The target was acylphosphatase from Mariprofundus: MSCLLLRIRGRVQGVGFRYYTQAQARMLGITGWVRNMPDGSVETCICGDAEQLASMQAWLAHGPATAHVDHVEVCPAPAQTPSPDFTIT

The starting nanobody (numbered sequentially, like the target): EVQLVESGGGLVQPGGSLRLSCAASGRISGIDLMAWFRQAPGQEREFVAGITWRGDIPLYADSVRGRFTNSRDNSKNTLYLQMNSLRAEDTAVYYCAALTPLESGFAGGGGYKFYWGQGTLVTVSS

Computed backbone of the complex, before any changes:
Amino acid sequence: MSCLLLRIRGRVQGVGFRYYTQAQARMLGITGWVRNMPDGSVETCICGDAEQLASMQAWLAHGPATAHVDHVEVCPAPAQTPSPDFTIT
Amino acid sequence: EVQLVESGGGLVQPGGSLRLSCAASGRISGIDLMAWFRQAPGQEREFVAGITWRGDIPLYADSVRGRFTNSRDNSKNTLYLQMNSLRAEDTAVYYCAALTPLESGFAGGGGYKFYWGQGTLVTVSS
Repeated sequence: MSCLLLRIRGRVQGVGFRYYTQAQARMLGITGWVRNMPDGSVETCICGDAEQLASMQAWLAHGPATAHVDHVEVCPAPAQTPSPDFTIT
Repeated sequence: EVQLVESGGGLVQPGGSLRLSCAASGRISGIDLMAWFRQAPGQEREFVAGITWRGDIPLYADSVRGRFTNSRDNSKNTLYLQMNSLRAEDTAVYYCAALTPLESGFAGGGGYKFYWGQGTLVTVSS
């Protein structure tokens, strides 16, 4: 069980990205959170086993059909304790 | 049915470099992500690095960021992992994986099917 903090850039706000991220995470058994950032990016903390994390990253790299992802950056690990669910914050 | 063959593992001193290769064959048009995982003795398998098949978006675990670089050669359907500044903690069997979506129409989500190579051993030791 490990966590990644990711910053996702592109046309990713106002396109349902956070909603679909939560749905995908719940289906895969991923815990954590997702939020919009003031600069137009999306930030997400995803926690799971190695296969869950790889699956979630594969999806995050394209998002829903209404989105366009240009870049995914791994950020320094979050200090926060993950919740038992996946929330939009 | 995707088949993956890894190569390039070996014994190297700390601070050294190795380049791993993973050749993909079969029904590769459905691949969403190609990735490297590793498993050290007594440890769980962990994600190391990946690259999206269609958008060339690189992904890295925090532990290897800045030291490892993935790339691919589309003409040969081959994924590479350049490993620099190797440490004893990088000793593991490295596995190539291909992830294909289990469902089309991804708005509501779906899982992935994993295809695995047989692994290549990397040993970092003086």

Nothing was measured in a lab; all structures and effects on binding were computed.

The first candidate combined aspartate 32 to glutamate, leucine 59 to aspartate and glycine 111 to isoleucine, and its predicted binding fell far below the starting design's. Originally, Asp32 hydrogen-bonded to target His62, and Leu59 lay against target Gln57 and Val72. Burying a charge there may have been costly, but no reliable pose emerged to check that.

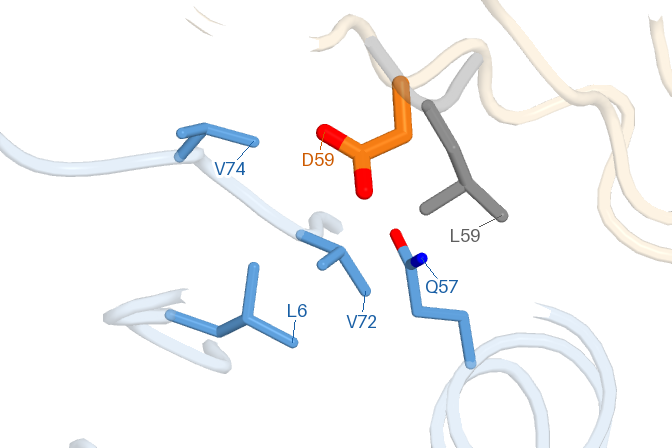
Leucine 59 to aspartate, overlaid on the earlier pose near target Leu6, Gln57, Val72 and Val74, with the old side chain gray, the new orange and target residues blue. The close-ups each come from a single predicted structure, whose polar contacts are dashed; a bond that most other predictions lack is treated as absent in the text.

Carrying glycine 111 to leucine alone, the binder was predicted to attach about as firmly as before. Glycine grazed target Leu28, and leucine only brushed Leu28 and neighbouring Met27. The starting sequence remained the working design.

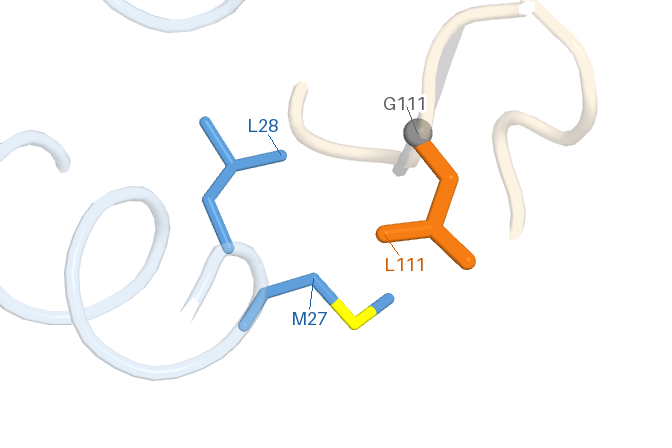
Glycine 111 to leucine beside target Met27 and Leu28.

Glycine 109 to leucine, in CDR3, strengthened modelled binding. Where glycine had hardly reached target Gln24, leucine settled against Tyr20, Gln24, Met27 and Trp59 on the target's helices. Covering this largely nonpolar patch probably explained the gain, and the mutation was kept.

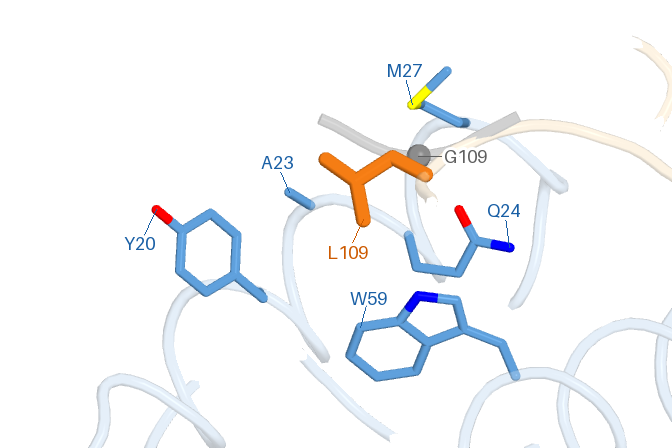
Glycine 109 to leucine among target Tyr20, Gln24, Met27 and Trp59.

Isoleucine 57 to valine, in CDR2, was expected to weaken binding and was dropped. One carbon shorter, valine still reached target Ala61 and Val72 but lost Val69, suggesting that the extra reach mattered. Binder Asp32 also lost its hydrogen bond to target His62.

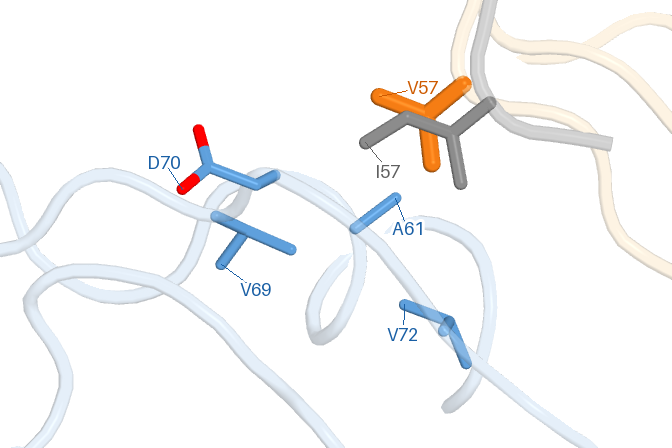
Isoleucine 57 to valine near target Ala61, Val69 and Val72.

When leucine 33 to methionine, leucine 99 to phenylalanine and glycine 110 to leucine were tried in the working design, predicted binding weakened sharply. Met33 still met target Ala58, Phe99 added target Ser55 and Leu110 added target Trp59. However, the binder lost contacts from Asp32, Ile57 and Leu109 to target His62, Val69 and Tyr20, respectively. The combined bulk may have shifted the fit, and none was kept.

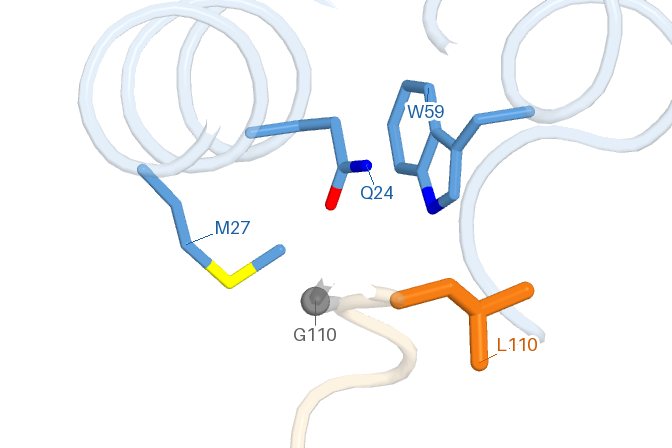
Glycine 110 to leucine near target Gln24, Met27 and Trp59.

The candidate with phenylalanine 106 to valine, glycine 110 to valine and glycine 111 to leucine outperformed the working design in predicted binding and replaced it. Val110 preserved the backbone hydrogen bond to target Gln24 and gained Trp59, while Leu111 rested on target Met27. Position 106 made no lasting contact either way. Elsewhere, binder Arg65 reached target Val74 and Pro76, and binder Ser104 met Met27. The added nonpolar contact plausibly outweighed losses at target Tyr20 and His62, though no single mutation could be credited.

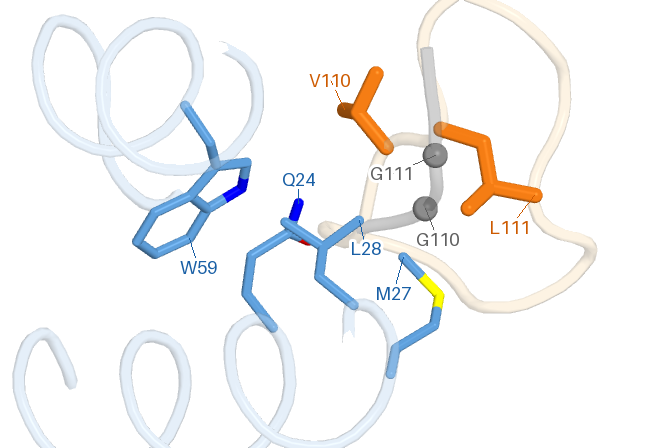
Glycine 110 to valine and glycine 111 to leucine near target Gln24, Met27, Leu28 and Trp59.

With leucine 109 to aspartate, the binder was predicted to hold far less firmly. Aspartate stayed against target Gln24 and Met27 but lost Ala23, and the binder's Phe47 and Arg65 lost contacts too. A carboxylate is costly to strip of water, and this patch probably offered little in return.

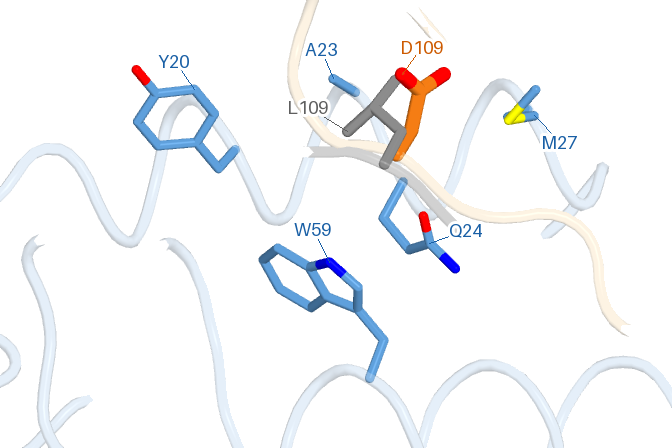
Leucine 109 to aspartate near target Ala23, Gln24 and Met27.

Pairing leucine 99 to isoleucine with valine 110 to proline weakened computed binding. Position 99 gave up target Ala54 and only skimmed Ala58. Pro110 retained valine's contacts, but binder Tyr112 lost a hydrogen bond to the backbone of target Trp59. Either the altered branching or a stiffer loop could have been responsible.

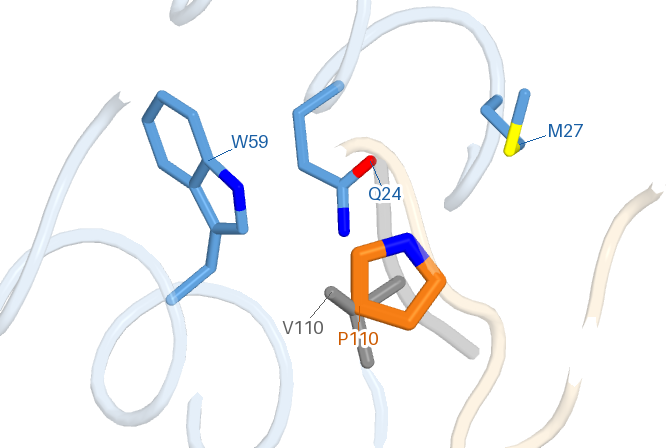
Valine 110 to proline near target Gln24, Met27 and Trp59.

The prediction for isoleucine 57 to lysine with glycine 108 to alanine was weaker binding. Position 57 traded target Val72 for Asp70, without forming a salt bridge. Ala108 kept the backbone hydrogen bond to target Trp59 and added Tyr20. Losing isoleucine's hydrophobic contact seemed the likelier cause, although the two mutations were not separated.

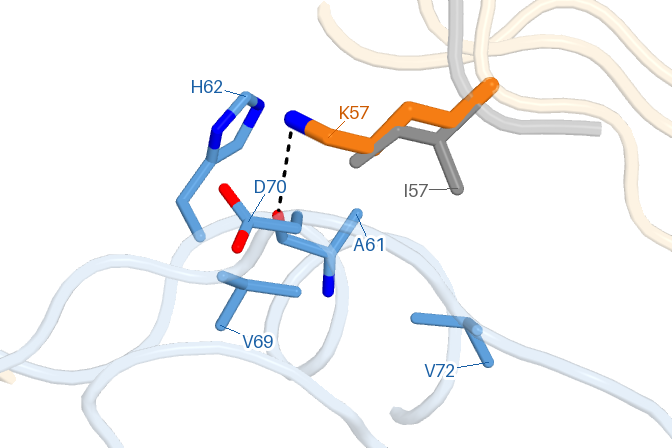
Isoleucine 57 to lysine near target Val69, Asp70 and Val72.

When isoleucine 57 to proline, serine 104 to threonine and leucine 109 to phenylalanine were introduced, modelled binding dropped steeply. Position 57 moved from target Val72 to His71, and Thr104 let go of target Met27. Phe109 held only Met27, losing target Ala23 and Gln24, so a flat ring may have fitted that patch less well than leucine.

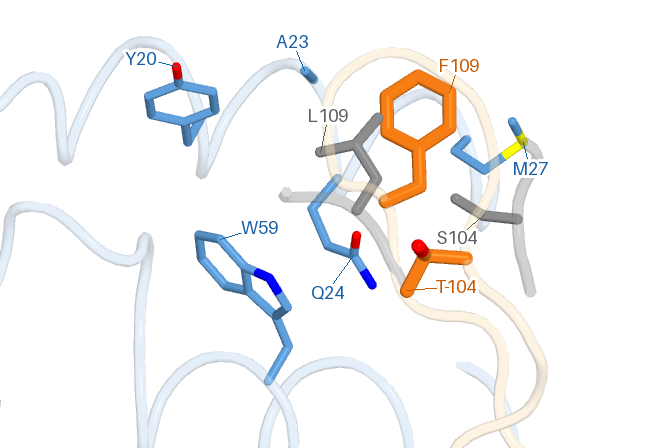
Leucine 109 to phenylalanine and serine 104 to threonine near target Ala23, Gln24 and Met27.

A candidate combining leucine 99 to isoleucine, leucine 109 to methionine and tyrosine 112 to arginine greatly underperformed the working design in predicted binding. All three original residues touched the target's helices, with Tyr112 lying on target Ser55 and Ala58 and hydrogen-bonding to Trp59. The new pose was too uncertain to explain the loss.

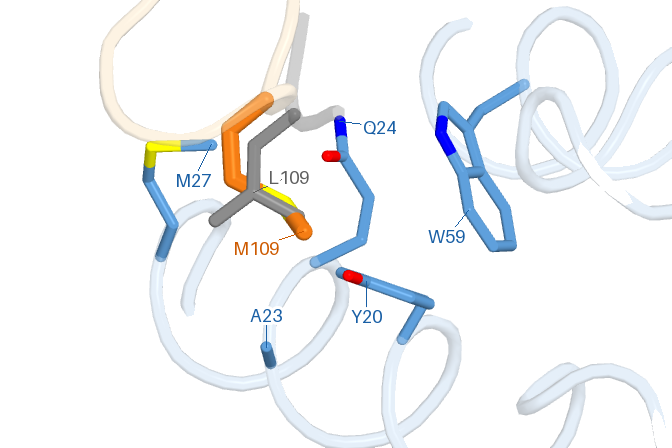
Leucine 109 to methionine near target Ala23, Gln24 and Met27.

Carrying leucine 59 to arginine and leucine 111 to valine, the binder was expected to attach much less firmly. Val111 still touched target Met27, whereas Arg59 kept target Gln57 but exchanged Val72 for Val74. Binder Arg65 came away from target Val74 and Pro76. A charge beside those valines, and near another arginine, may have been unfavorable.

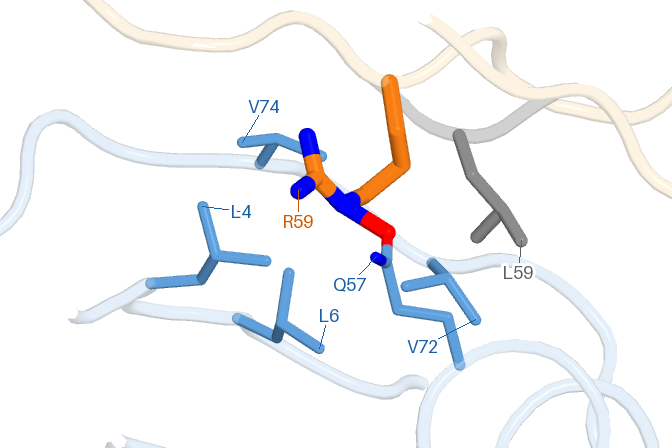
Leucine 59 to arginine near target Gln57, Val72 and Val74.

Leucine 33 to phenylalanine together with leucine 59 to phenylalanine strengthened predicted binding, and both joined the working design. Phe33 covered target Gln57 as well as Ala58. Phe59 kept target Gln57 and Val72 and added Leu6 and Ala61. Binder Phe47 also gained target Leu4 and Ala50, and Asp32 recovered its bond to target His62. The rings probably filled space that the leucines had left open, though their separate shares were unknown.

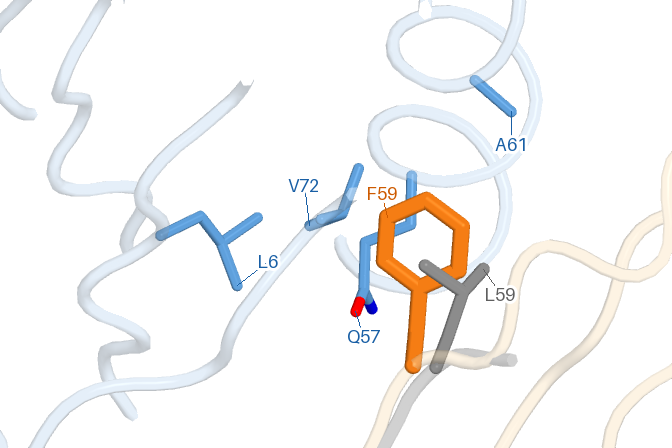
Leucine 59 to phenylalanine among target Leu6, Gln57, Ala61 and Val72.

Glycine 108 to isoleucine, valine 110 to alanine and tyrosine 112 to threonine were together expected to weaken binding greatly. All three positions were left with glancing contacts, and their hydrogen bonds to target Gln24 and Trp59 vanished. Smaller side chains at 110 and 112, along with a less flexible 108, may have unseated the loop.

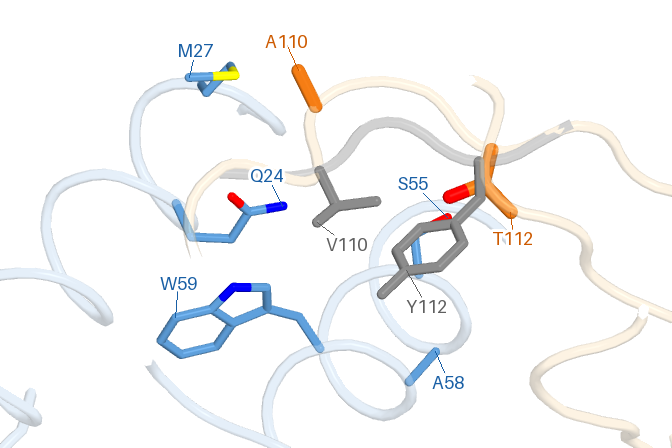
Valine 110 to alanine and tyrosine 112 to threonine near target Gln24, Ser55, Ala58 and Trp59.

When aspartate 32 to phenylalanine, serine 104 to leucine and glycine 108 to glutamine were introduced, predicted binding was essentially unchanged. Phe32 lay against target Ala58 and His62 without aspartate's hydrogen bond, Leu104 lost target Met27, and Gln108 reached target Pro64 and Ala65. Gains and losses may have cancelled, and the working design stayed as it was.

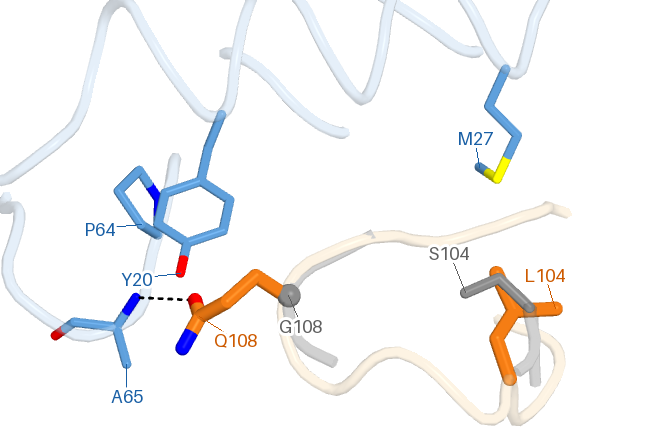
Glycine 108 to glutamine and serine 104 to leucine near target Tyr20, Met27, Pro64 and Ala65.

The phenylalanine 59 to arginine candidate fell far short of the working design in computed binding. Arginine hydrogen-bonded to the backbone of target Gln57 and touched Val72 and Val74, but lost Leu6 and Ala61. Binder Phe47 also lost target Leu4, Ala50 and Ala54. New hydrogen bonds apparently could not replace that hydrophobic cluster.

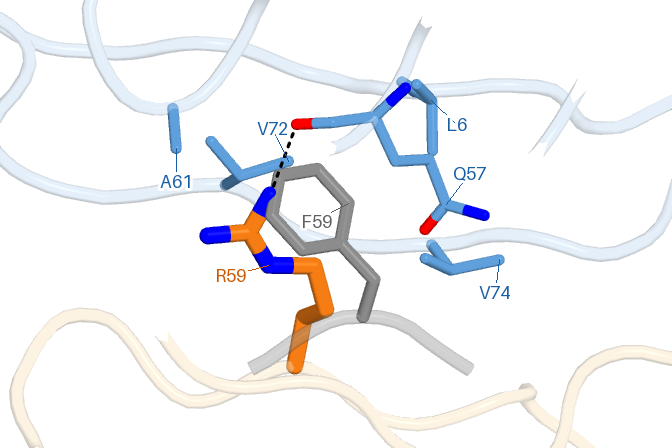
Phenylalanine 59 to arginine near target Leu6, Gln57, Ala61, Val72 and Val74.

The best design overall carried Phe33, Phe59, Val106, Leu109, Val110 and Leu111, had a confidently modelled interface, and was predicted to bind far better than the start: EVQLVESGGGLVQPGGSLRLSCAASGRISGIDFMAWFRQAPGQEREFVAGITWRGDIPFYADSVRGRFTNSRDNSKNTLYLQMNSLRAEDTAVYYCAALTPLESGVAGLVLYKFYWGQGTLVTVSS

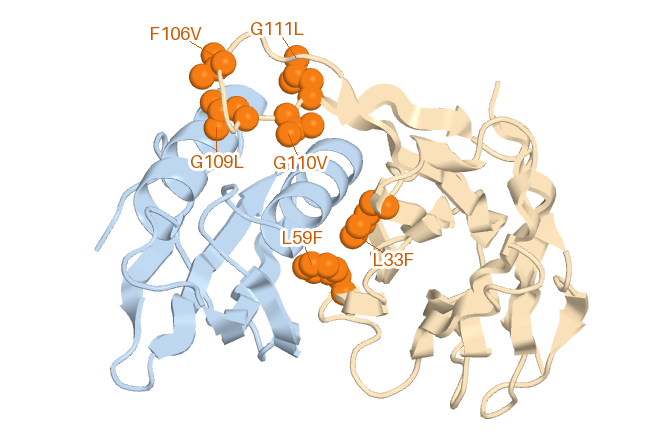
The final complex, with the target pale blue, the binder pale orange and the mutated side chains as orange spheres.

For this target, the predictions favored well-fitted hydrophobic side chains on two patches. At target Ala23, Gln24, Met27 and Trp59, they favored binder Leu109, the one individually isolated gain, alongside Val110 and Leu111. Across target Leu6, Gln57, Ala58, Ala61 and Val72, they favored binder Phe33 and Phe59 together, and isoleucine over valine at 57. The binder's Leu99 and Tyr112 lay along the helix holding target Ala54 and Ala58, supported by binder Phe37, Phe47, Phe114 and Trp116.

The clearest things to avoid in the binder were charges on those patches, namely aspartate at 109 and arginine at 59. Replacing Leu99 or Tyr112, or putting phenylalanine or methionine at 109, was also disfavored, though only ever in combination with other mutations.